# Reshaping a minibinder against a DUF2249 protein

The target was a DUF2249 domain-containing protein from Fervidicoccus fontis, and the binder was a helical miniprotein of 71 residues. Every structure and binding effect described here was computed, and none was measured.

Target sequence: MSSSSCKEKEIVIEDVSKCTEHPFTLLIEKMECANENGEIFAVTVPSGTVPFNLLLDYANKYNVLIDVKPENDKIKYIIIPKKRSNKF

Starting binder: NLSAIERKFFAIQEEAKKLAKSGKSKPEIEQYINEELEKLGEDLPEDTREEYIDMFKDNLLSLVELIREQQ

Here is the predicted structure of the unmutated complex.
Amino acid sequence: MSSSSCKEKEIVIEDVSKCTEHPFTLLIEKMECANENGEIFAVTVPSGTVPFNLLLDYANKYNVLIDVKPENDKIKYIIIPKKRSNKF
Amino acid sequence: NLSAIERKFFAIQEEAKKLAKSGKSKPEIEQYINEELEKLGEDLPEDTREEYIDMFKDNLLSLVELIREQQ
């Protein structure tokens, strides 16, 4: 695991050109975190960064729900574990 | 920018969530989702259409259920 961690619950990427890691890779990492830890994560990226069909494929693979919230030039992806951790 | 197909998926999701928040019944919301996804499926490549529609529908119905539980 190359120093990425599950401690950051919300990530905002404003400029893809300045990222050393593709934002979709970060989204997948947070899907894995959500599934493993039973925790909710949010990743906000510029519109058009994440192919929708791949989003669905990986959400199904990692057993998470994706709530999509368009915010002007960006999209906020809320990642919700299916196996939870249902909160009380 | 989002593709035309992605915009349609997001519009369906937004409306379904609004219906859930307004107190519409689960059958009414599911009927809306089914009708809109059938229209959208006409625009997808046939060899992948049902798989992505099923994945999206399952995700959206689960989100609707979460919203209804919070009301």
């Amino acid at each position: 695991m190359s120093s990425s961690s599950c401690k950051e619950k919300e990530i905002v990427i404003e400029d893809v050109s300045k990222c050393t890691e593709h934002p979709f890779t970060l989204l997948i990492e947070k899907m894995e975190c959500a599934n493993e830890n039973g925790e909710i994560f949010a990743v906000t990226v510029p519109s058009g960064t994440v192919p929708f069909n791949l989003l669905l494929d990986y959400a199904n693979k990692y057993n998470v729900l994706i709530d999509v919230k368009p915010e002007n030039d960006k999209i906020k992806y809320i990642i919700i574990p299916k196996k939870r951790s249902n909160k009380f | 920018n989002l593709s035309a197909i992605e915009r349609k998926f997001f519009a369906i999701q937004e409306e379904a969530k609004k219906l859930a928040k307004s107190g519409k019944s689960k059958p009414e919301i599911e009927q809306y989702i089914n009708e809109e996804l059938e229209k959208l499926g006409e625009d997808l490549p046939e060899d992948t259409r049902e798989e992505y529609i099923d994945m999206f529908k399952d995700n959206l119905l689960s989100l609707v259920e979460l919203i209804r539980e919070q009301q």

The site spanned a helical patch of the target, including Phe52, Leu56 and Asp57, and the neighboring strand from Val64 to Pro70. The binder lay against it with its first and third helices. Each trial mutated the incumbent, the best binder so far, and was compared with it.

## Trial 1: phenylalanine 56 to glutamate

The binder's Phe56, in helix 3, rested against the target's Phe52. Following its mutation to glutamate, the target was predicted to be bound better, and the variant became the incumbent.

Glu56 lay against the target's Leu56 instead, and the binder's Asp58 gained a salt bridge to the target's Lys82. Shedding the bulky ring may have let the helix settle differently.

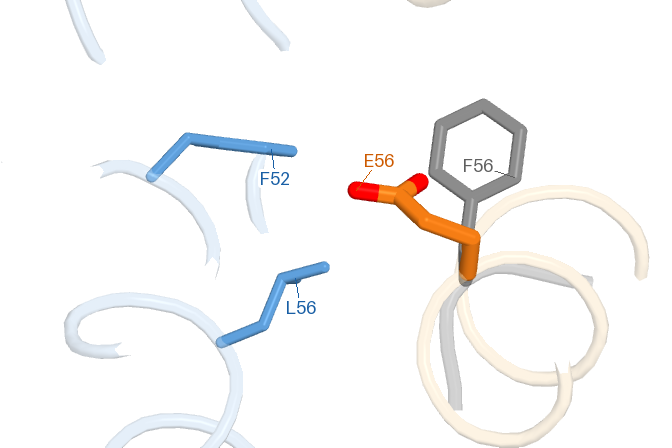
Phenylalanine 56 to glutamate near the target's Phe52 and Leu56, with the old side chain gray, the new one orange and target residues blue. Dashes in these pictures mark polar contacts in a single prediction; the text goes by what most predictions agree on, which may be fewer bonds.

## Trial 2: glutamate 69 to glycine

Glu69, late in the binder's third helix, had no steady target contact. With glycine there, predicted binding stayed put, and the incumbent stood. Glycine made no lasting contact either, suggesting that this position mattered little to the interface.

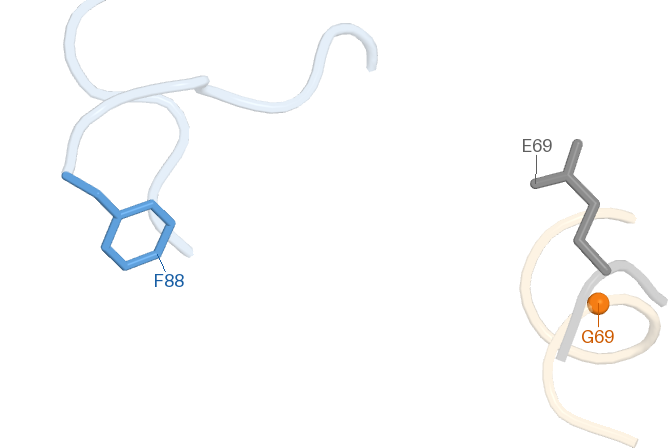
Glutamate 69 to glycine, with the target's Phe88.

## Trial 3: tyrosine 52 to threonine, aspartate 58 to glutamate, asparagine 59 to isoleucine

In helix 3, Tyr52 touched the target's Asn53, and Asp58 paired with its Lys82. Asn59 touched the target's Leu56 and hydrogen-bonded to its Ile66 backbone. As a result of these mutations, predicted affinity decreased sharply, and they were dropped.

No reliable pose emerged. Isoleucine's side chain cannot hydrogen-bond, a plausible cause, though the other mutations may have contributed.

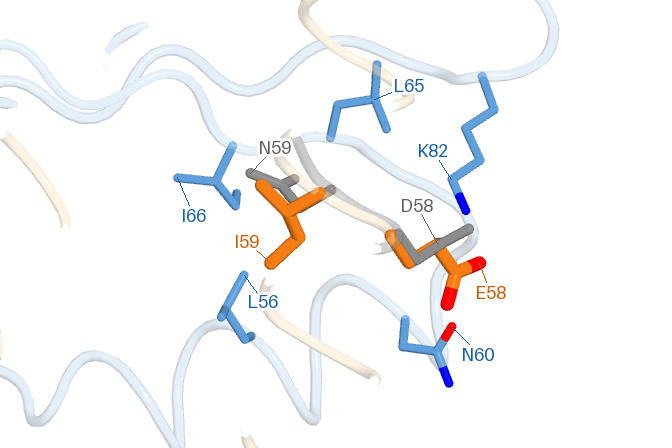
Asparagine 59 to isoleucine and aspartate 58 to glutamate, laid onto the earlier pose near the target's Leu56, Ile66 and Lys82.

## Trial 4: isoleucine 5 to valine, glutamate 56 to methionine

Ile5, in helix 1, had no steady contact, while Glu56 touched the target's Leu56. The pair of mutations was favorable for predicted binding and was carried forward.

Val5 met the target's Phe52, and Met56 reached both its Phe52 and Leu56. The binder's Tyr52 gained a hydrogen bond to the target's Asp57, though Glu6 lost one to the target's Phe52 backbone. Flexible, uncharged methionine plausibly suited this greasy patch, but valine may share the credit.

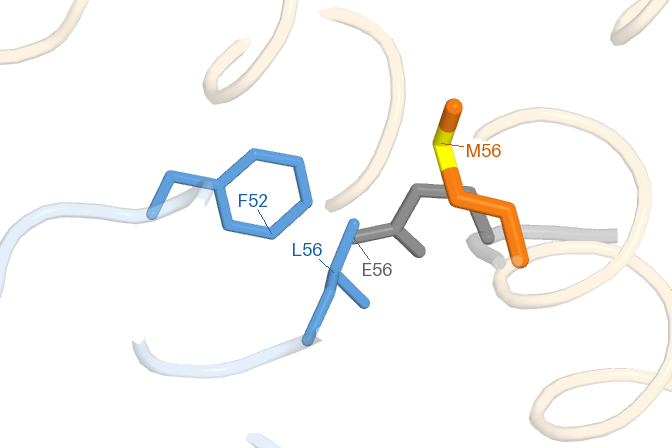
Glutamate 56 to methionine, with the target's Phe52 and Leu56.

## Trial 5: leucine 63 to valine, leucine 66 to aspartate, glutamate 69 to aspartate

Along helix 3, Leu63 lay on the target's Leu65 and Asp67, Leu66 covered its Ile80, and Glu69 was free. This variant lost much of its predicted affinity and was discarded.

It could not be placed with confidence. Shortening one leucine and replacing the other with a charge probably spoiled the hydrophobic cover over the target's strands.

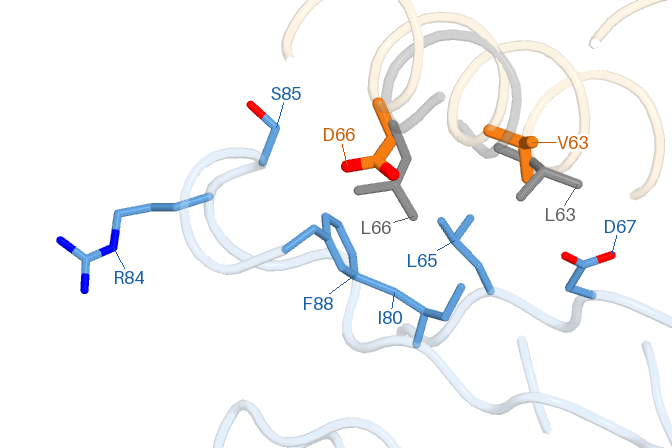
Leucine 63 to valine and leucine 66 to aspartate, with the target's Leu65, Asp67 and Ile80.

## Trial 6: methionine 55 to isoleucine, serine 62 to lysine

Also in helix 3, Met55 touched the target's Leu56 and Asn60, and Ser62 touched its Leu65. Following these mutations, modelled binding improved, giving a new incumbent.

Ile55 kept the same partners, while Lys62 stretched across the target's Leu65 and Lys82. The binder's Leu63 lost touch with the target's Leu65. Lysine's long hydrocarbon stem may have added packing, although neither mutation was tested alone.

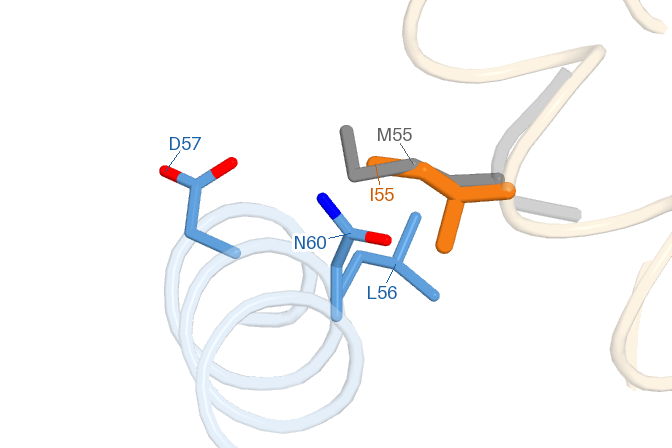
Methionine 55 to isoleucine, with the target's Leu56, Asp57 and Asn60.

## Trial 7: asparagine 1 to histidine

Asn1, at the binder's tip, made no lasting contact. With histidine, computed binding was about the same, so the incumbent remained. His1 only grazed the target's Ser47 and Gly48, probably too lightly to matter.

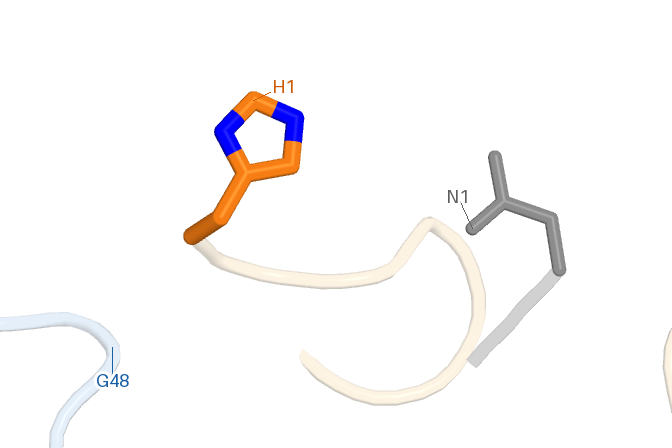
Asparagine 1 to histidine near the target's Gly48, with the old binder laid onto the new pose.

## Trial 8: tyrosine 52 to aspartate, asparagine 59 to leucine

The binder's Tyr52 lay across the target's Asn53, Leu56 and Asp57, hydrogen-bonding to the last. Asn59 touched the target's Leu65 and bonded to its Ile66 backbone. As a result of the mutations, expected affinity decreased, and they were rejected.

Asp52 still touched the target's Leu56 but put negative charge beside its Asp57. Leu59 stayed on the target's Leu65 without the backbone bond, and the binder's Lys62 came close to the like charge of the target's Lys82. Repulsion and lost hydrogen bonds could both have contributed.

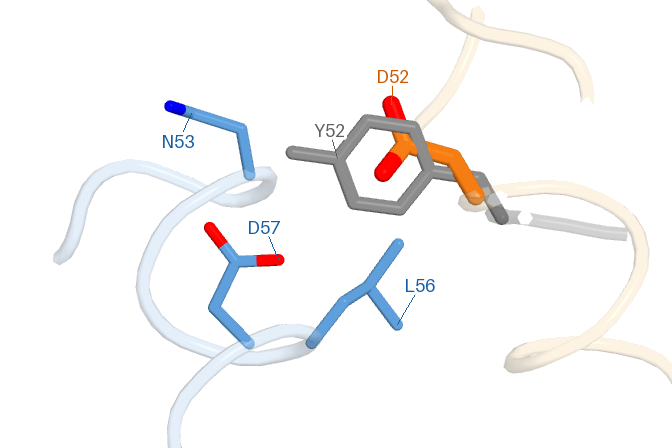
Tyrosine 52 to aspartate, with the target's Asn53, Leu56 and Asp57.

## Trial 9: methionine 56 to phenylalanine, asparagine 59 to tyrosine, glutamine 70 to aspartate

Met56 sat on the target's Phe52 and Leu56, Asn59 held its Ile66 backbone, and Gln70 brushed its Phe88. The combination was predicted to be strongly unfavorable for binding and was not kept.

No dependable pose was found. Bulky rings at 56 and 59 may have crowded the interface while sacrificing the asparagine's hydrogen bond.

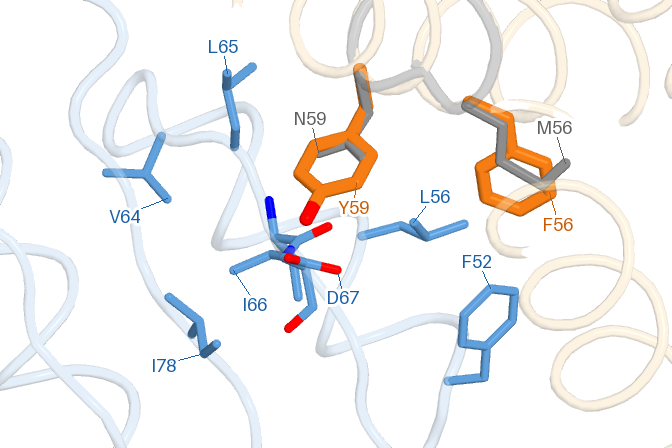
Asparagine 59 to tyrosine and methionine 56 to phenylalanine, laid onto the earlier pose near the target's Phe52, Leu56 and Ile66.

## Trial 10: phenylalanine 10 to asparagine, isoleucine 55 to methionine

Phe10, in helix 1, contacted the target's Val68, Pro70 and Ile75, while Ile55 touched its Leu56 and Asn60. The variant roughly kept its predicted affinity, leaving the incumbent in place.

Asn10 let go of the target's Ile75, and Met55 of its Asn60. Gains may have compensated, as the binder's Glu6 hydrogen-bonded to the target's Tyr77 and Phe9 reached the target's Val68.

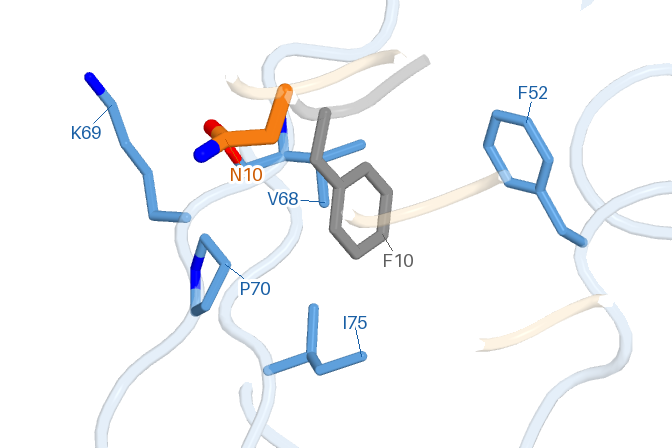
Phenylalanine 10 to asparagine, with the target's Val68, Pro70 and Ile75.

## Trial 11: valine 5 to methionine, asparagine 59 to arginine

Val5 touched the target's Phe52, and Asn59 bonded to its Ile66 backbone. Following these mutations, the target was expected to be bound far worse, and the incumbent stayed.

The pose became uncertain. Every variant replacing Asn59 had fared worse, suggesting that its short amide fitted the strand edge especially well, although it never changed alone.

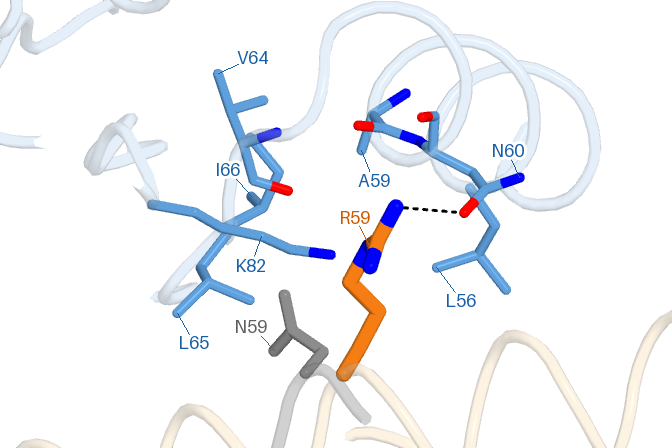
Asparagine 59 to arginine, with the target's Leu65, Ile66 and Lys82.

## Trial 12: glutamine 13 to tyrosine, aspartate 58 to tryptophan

Gln13, in helix 1, hydrogen-bonded to the target's backbone at Ile66 and Val68, and Asp58 paired with the target's Lys82. With these mutations, predicted binding went down steeply, and both were abandoned.

No convincing complex formed in the model. The large rings may not have fitted, and tryptophan could not preserve the salt bridge.

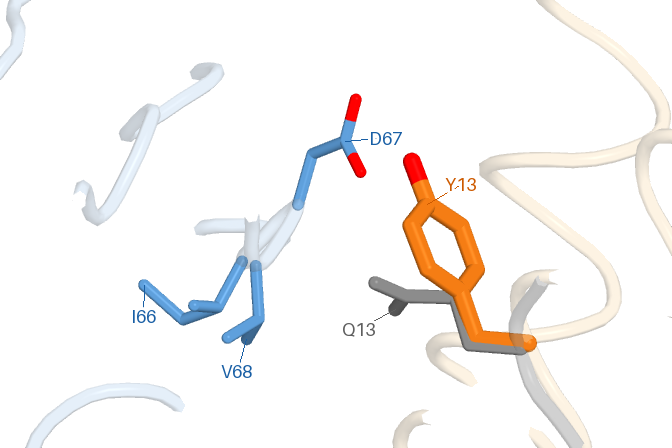
Glutamine 13 to tyrosine, laid onto the earlier pose near the target's Ile66, Asp67 and Val68.

## Trial 13: glutamate 6 to valine, glutamine 13 to arginine

In helix 1, Glu6 leaned on the target's Phe52, and Gln13 held the target's strand backbone. As a result of the mutations, computed affinity decreased greatly, so neither was retained.

The binder had no trustworthy placement. Arginine may have been too long to sit against the strand, or valine, a weaker helix former, may have suited position 6 poorly.

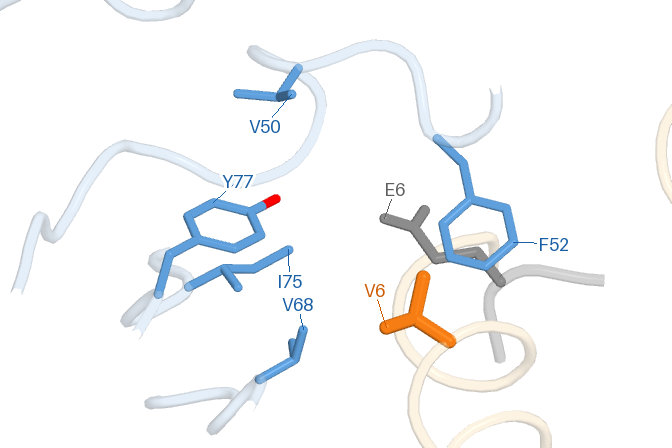
Glutamate 6 to valine, with the target's Phe52, Ile75 and Tyr77.

## Trial 14: glutamine 13 to leucine, tyrosine 52 to asparagine

Gln13 bonded to the target's Ile66 and Val68 backbone, and Tyr52 covered its Asn53, Leu56 and Asp57. These mutations were roughly neutral for predicted binding, and the incumbent held.

Leu13 nestled against the target's Asp67 and Val68, while Asn52 barely reached its Asp57. The binder's Phe10 shifted from the target's Pro70 to its Phe52. Packing apparently could replace Gln13's hydrogen bonds, hinting that size mattered more than polarity there.

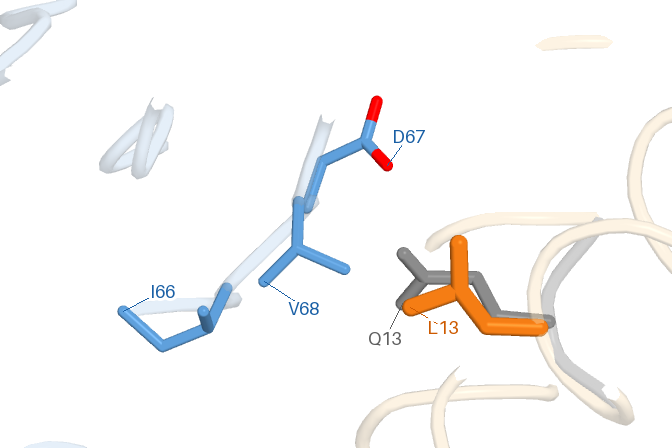
Glutamine 13 to leucine, with the target's Ile66, Asp67 and Val68.

## Trial 15: glutamate 69 to glutamine

The binder's Glu69 still had no steady partner. The glutamine variant kept about the same modelled affinity and was not adopted. Gln69 also stayed free, consistent with a peripheral position, and the binder's Phe10 left the target's Pro70 at no evident cost.

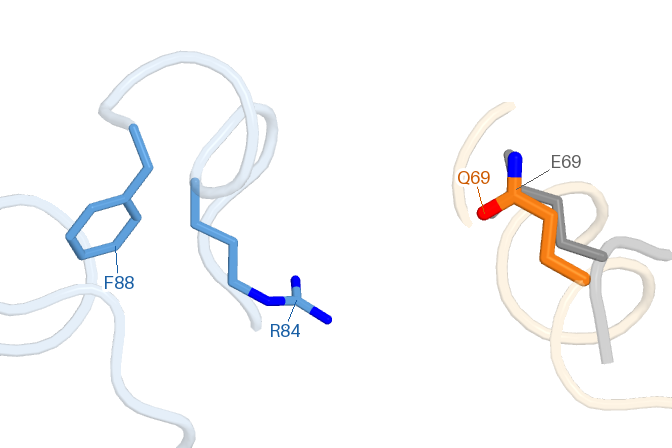
Glutamate 69 to glutamine, with the target's Arg84 and Phe88.

## Trial 16: leucine 2 to methionine, phenylalanine 9 to histidine, glutamate 51 to lysine

Leu2, in the opening loop, touched the target's Asn53, and Phe9, in helix 1, touched its Phe52. Glu51, in helix 3, sat near the like charge of the target's Asp57. Following these mutations, the target was predicted to be bound better, and the variant became the incumbent.

Met2 reached the target's Pro70 and Ile75, His9 stayed on its Phe52, and Lys51 formed a salt bridge with its Asp57. The binder's Glu6 bonded to the target's Tyr77, Gln13 switched from the target's Ile66 backbone to its Asp67, and Phe10 left the target's Val68 and Ile75. Turning repulsion into attraction was an appealing explanation, but the charge swap was never isolated.

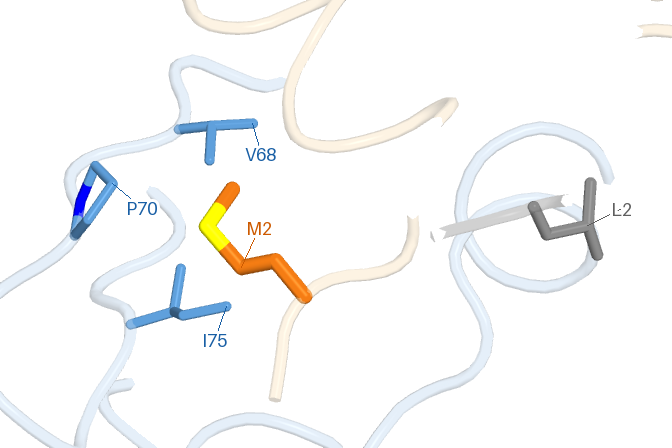
Leucine 2 to methionine near the target's Val68, Pro70 and Ile75, with the old binder laid onto the new pose.

## Trial 17: tyrosine 52 to phenylalanine, leucine 63 to phenylalanine

The binder's Tyr52 hydrogen-bonded to the target's Asp57 and lay on its Asn53 and Leu56. Leu63 touched the target's Leu65 and Asp67. With phenylalanine at both positions, predicted binding went down a long way, and the incumbent stood.

Lacking the hydroxyl, the binder's new Phe52 shifted to the target's Phe52 and Asn53. Phe63 kept leucine's partners, while Val5 lost the target's Phe52 and Ile55 lost its Asn60. Since a variant with asparagine at 52 had been tolerated, the missing hydrogen bond seemed an incomplete explanation, and bulk at 63 may have disturbed the fit.

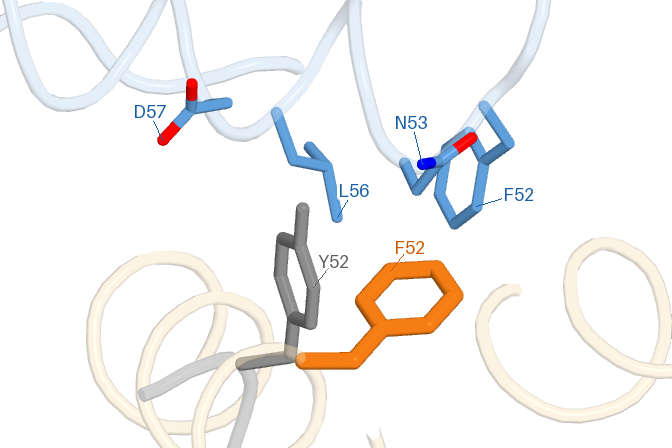
Tyrosine 52 to phenylalanine, with the target's Phe52, Asn53, Leu56 and Asp57.

## The final design

The best design came from trial 16. It carried Met2, Val5, His9, Lys51, Ile55, Met56 and Lys62, and was predicted to bind far better than the starting binder, with a confidently modelled interface.

Final binder: NMSAVERKHFAIQEEAKKLAKSGKSKPEIEQYINEELEKLGEDLPEDTREKYIDIMKDNLLKLVELIREQQ

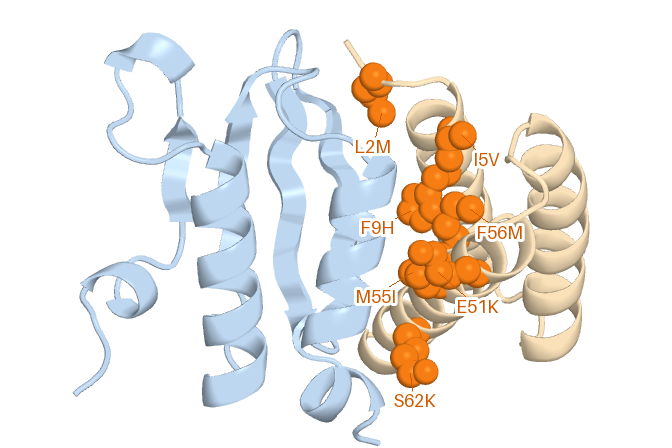
The final complex, with the target pale blue, the binder pale orange and side chains that differ from the start as orange spheres.

## What this target wants

The predictions favored moderately sized side chains over the target's hydrophobic patches. The binder's Val5, Glu6 and His9 surrounded the target's Phe52, while Ile55 and Met56 covered its Leu56. Along the target's strands, Met2 and Phe10 met Pro70, the binder's Lys62 and Leu63 met Leu65, and its Leu66 met Ile80.

They also favored a polar network: binder Asn59 bonding to the target's Ile66 backbone, Lys51 and Tyr52 facing the target's Asp57, Asp58 paired with its Lys82, and Gln13 and Lys17 at its Asp67. Binder position 13 also tolerated leucine, while positions 1, 10 and 69 appeared forgiving.

The predictions argued against replacing binder Asn59, placing acids near the target's Asp57, shortening or charging the binder's leucines at 63 and 66, and putting bulky side chains at 13, 56, 58 or 63. Most of these warnings came from combined mutations, so the blame on any single position remained an inference.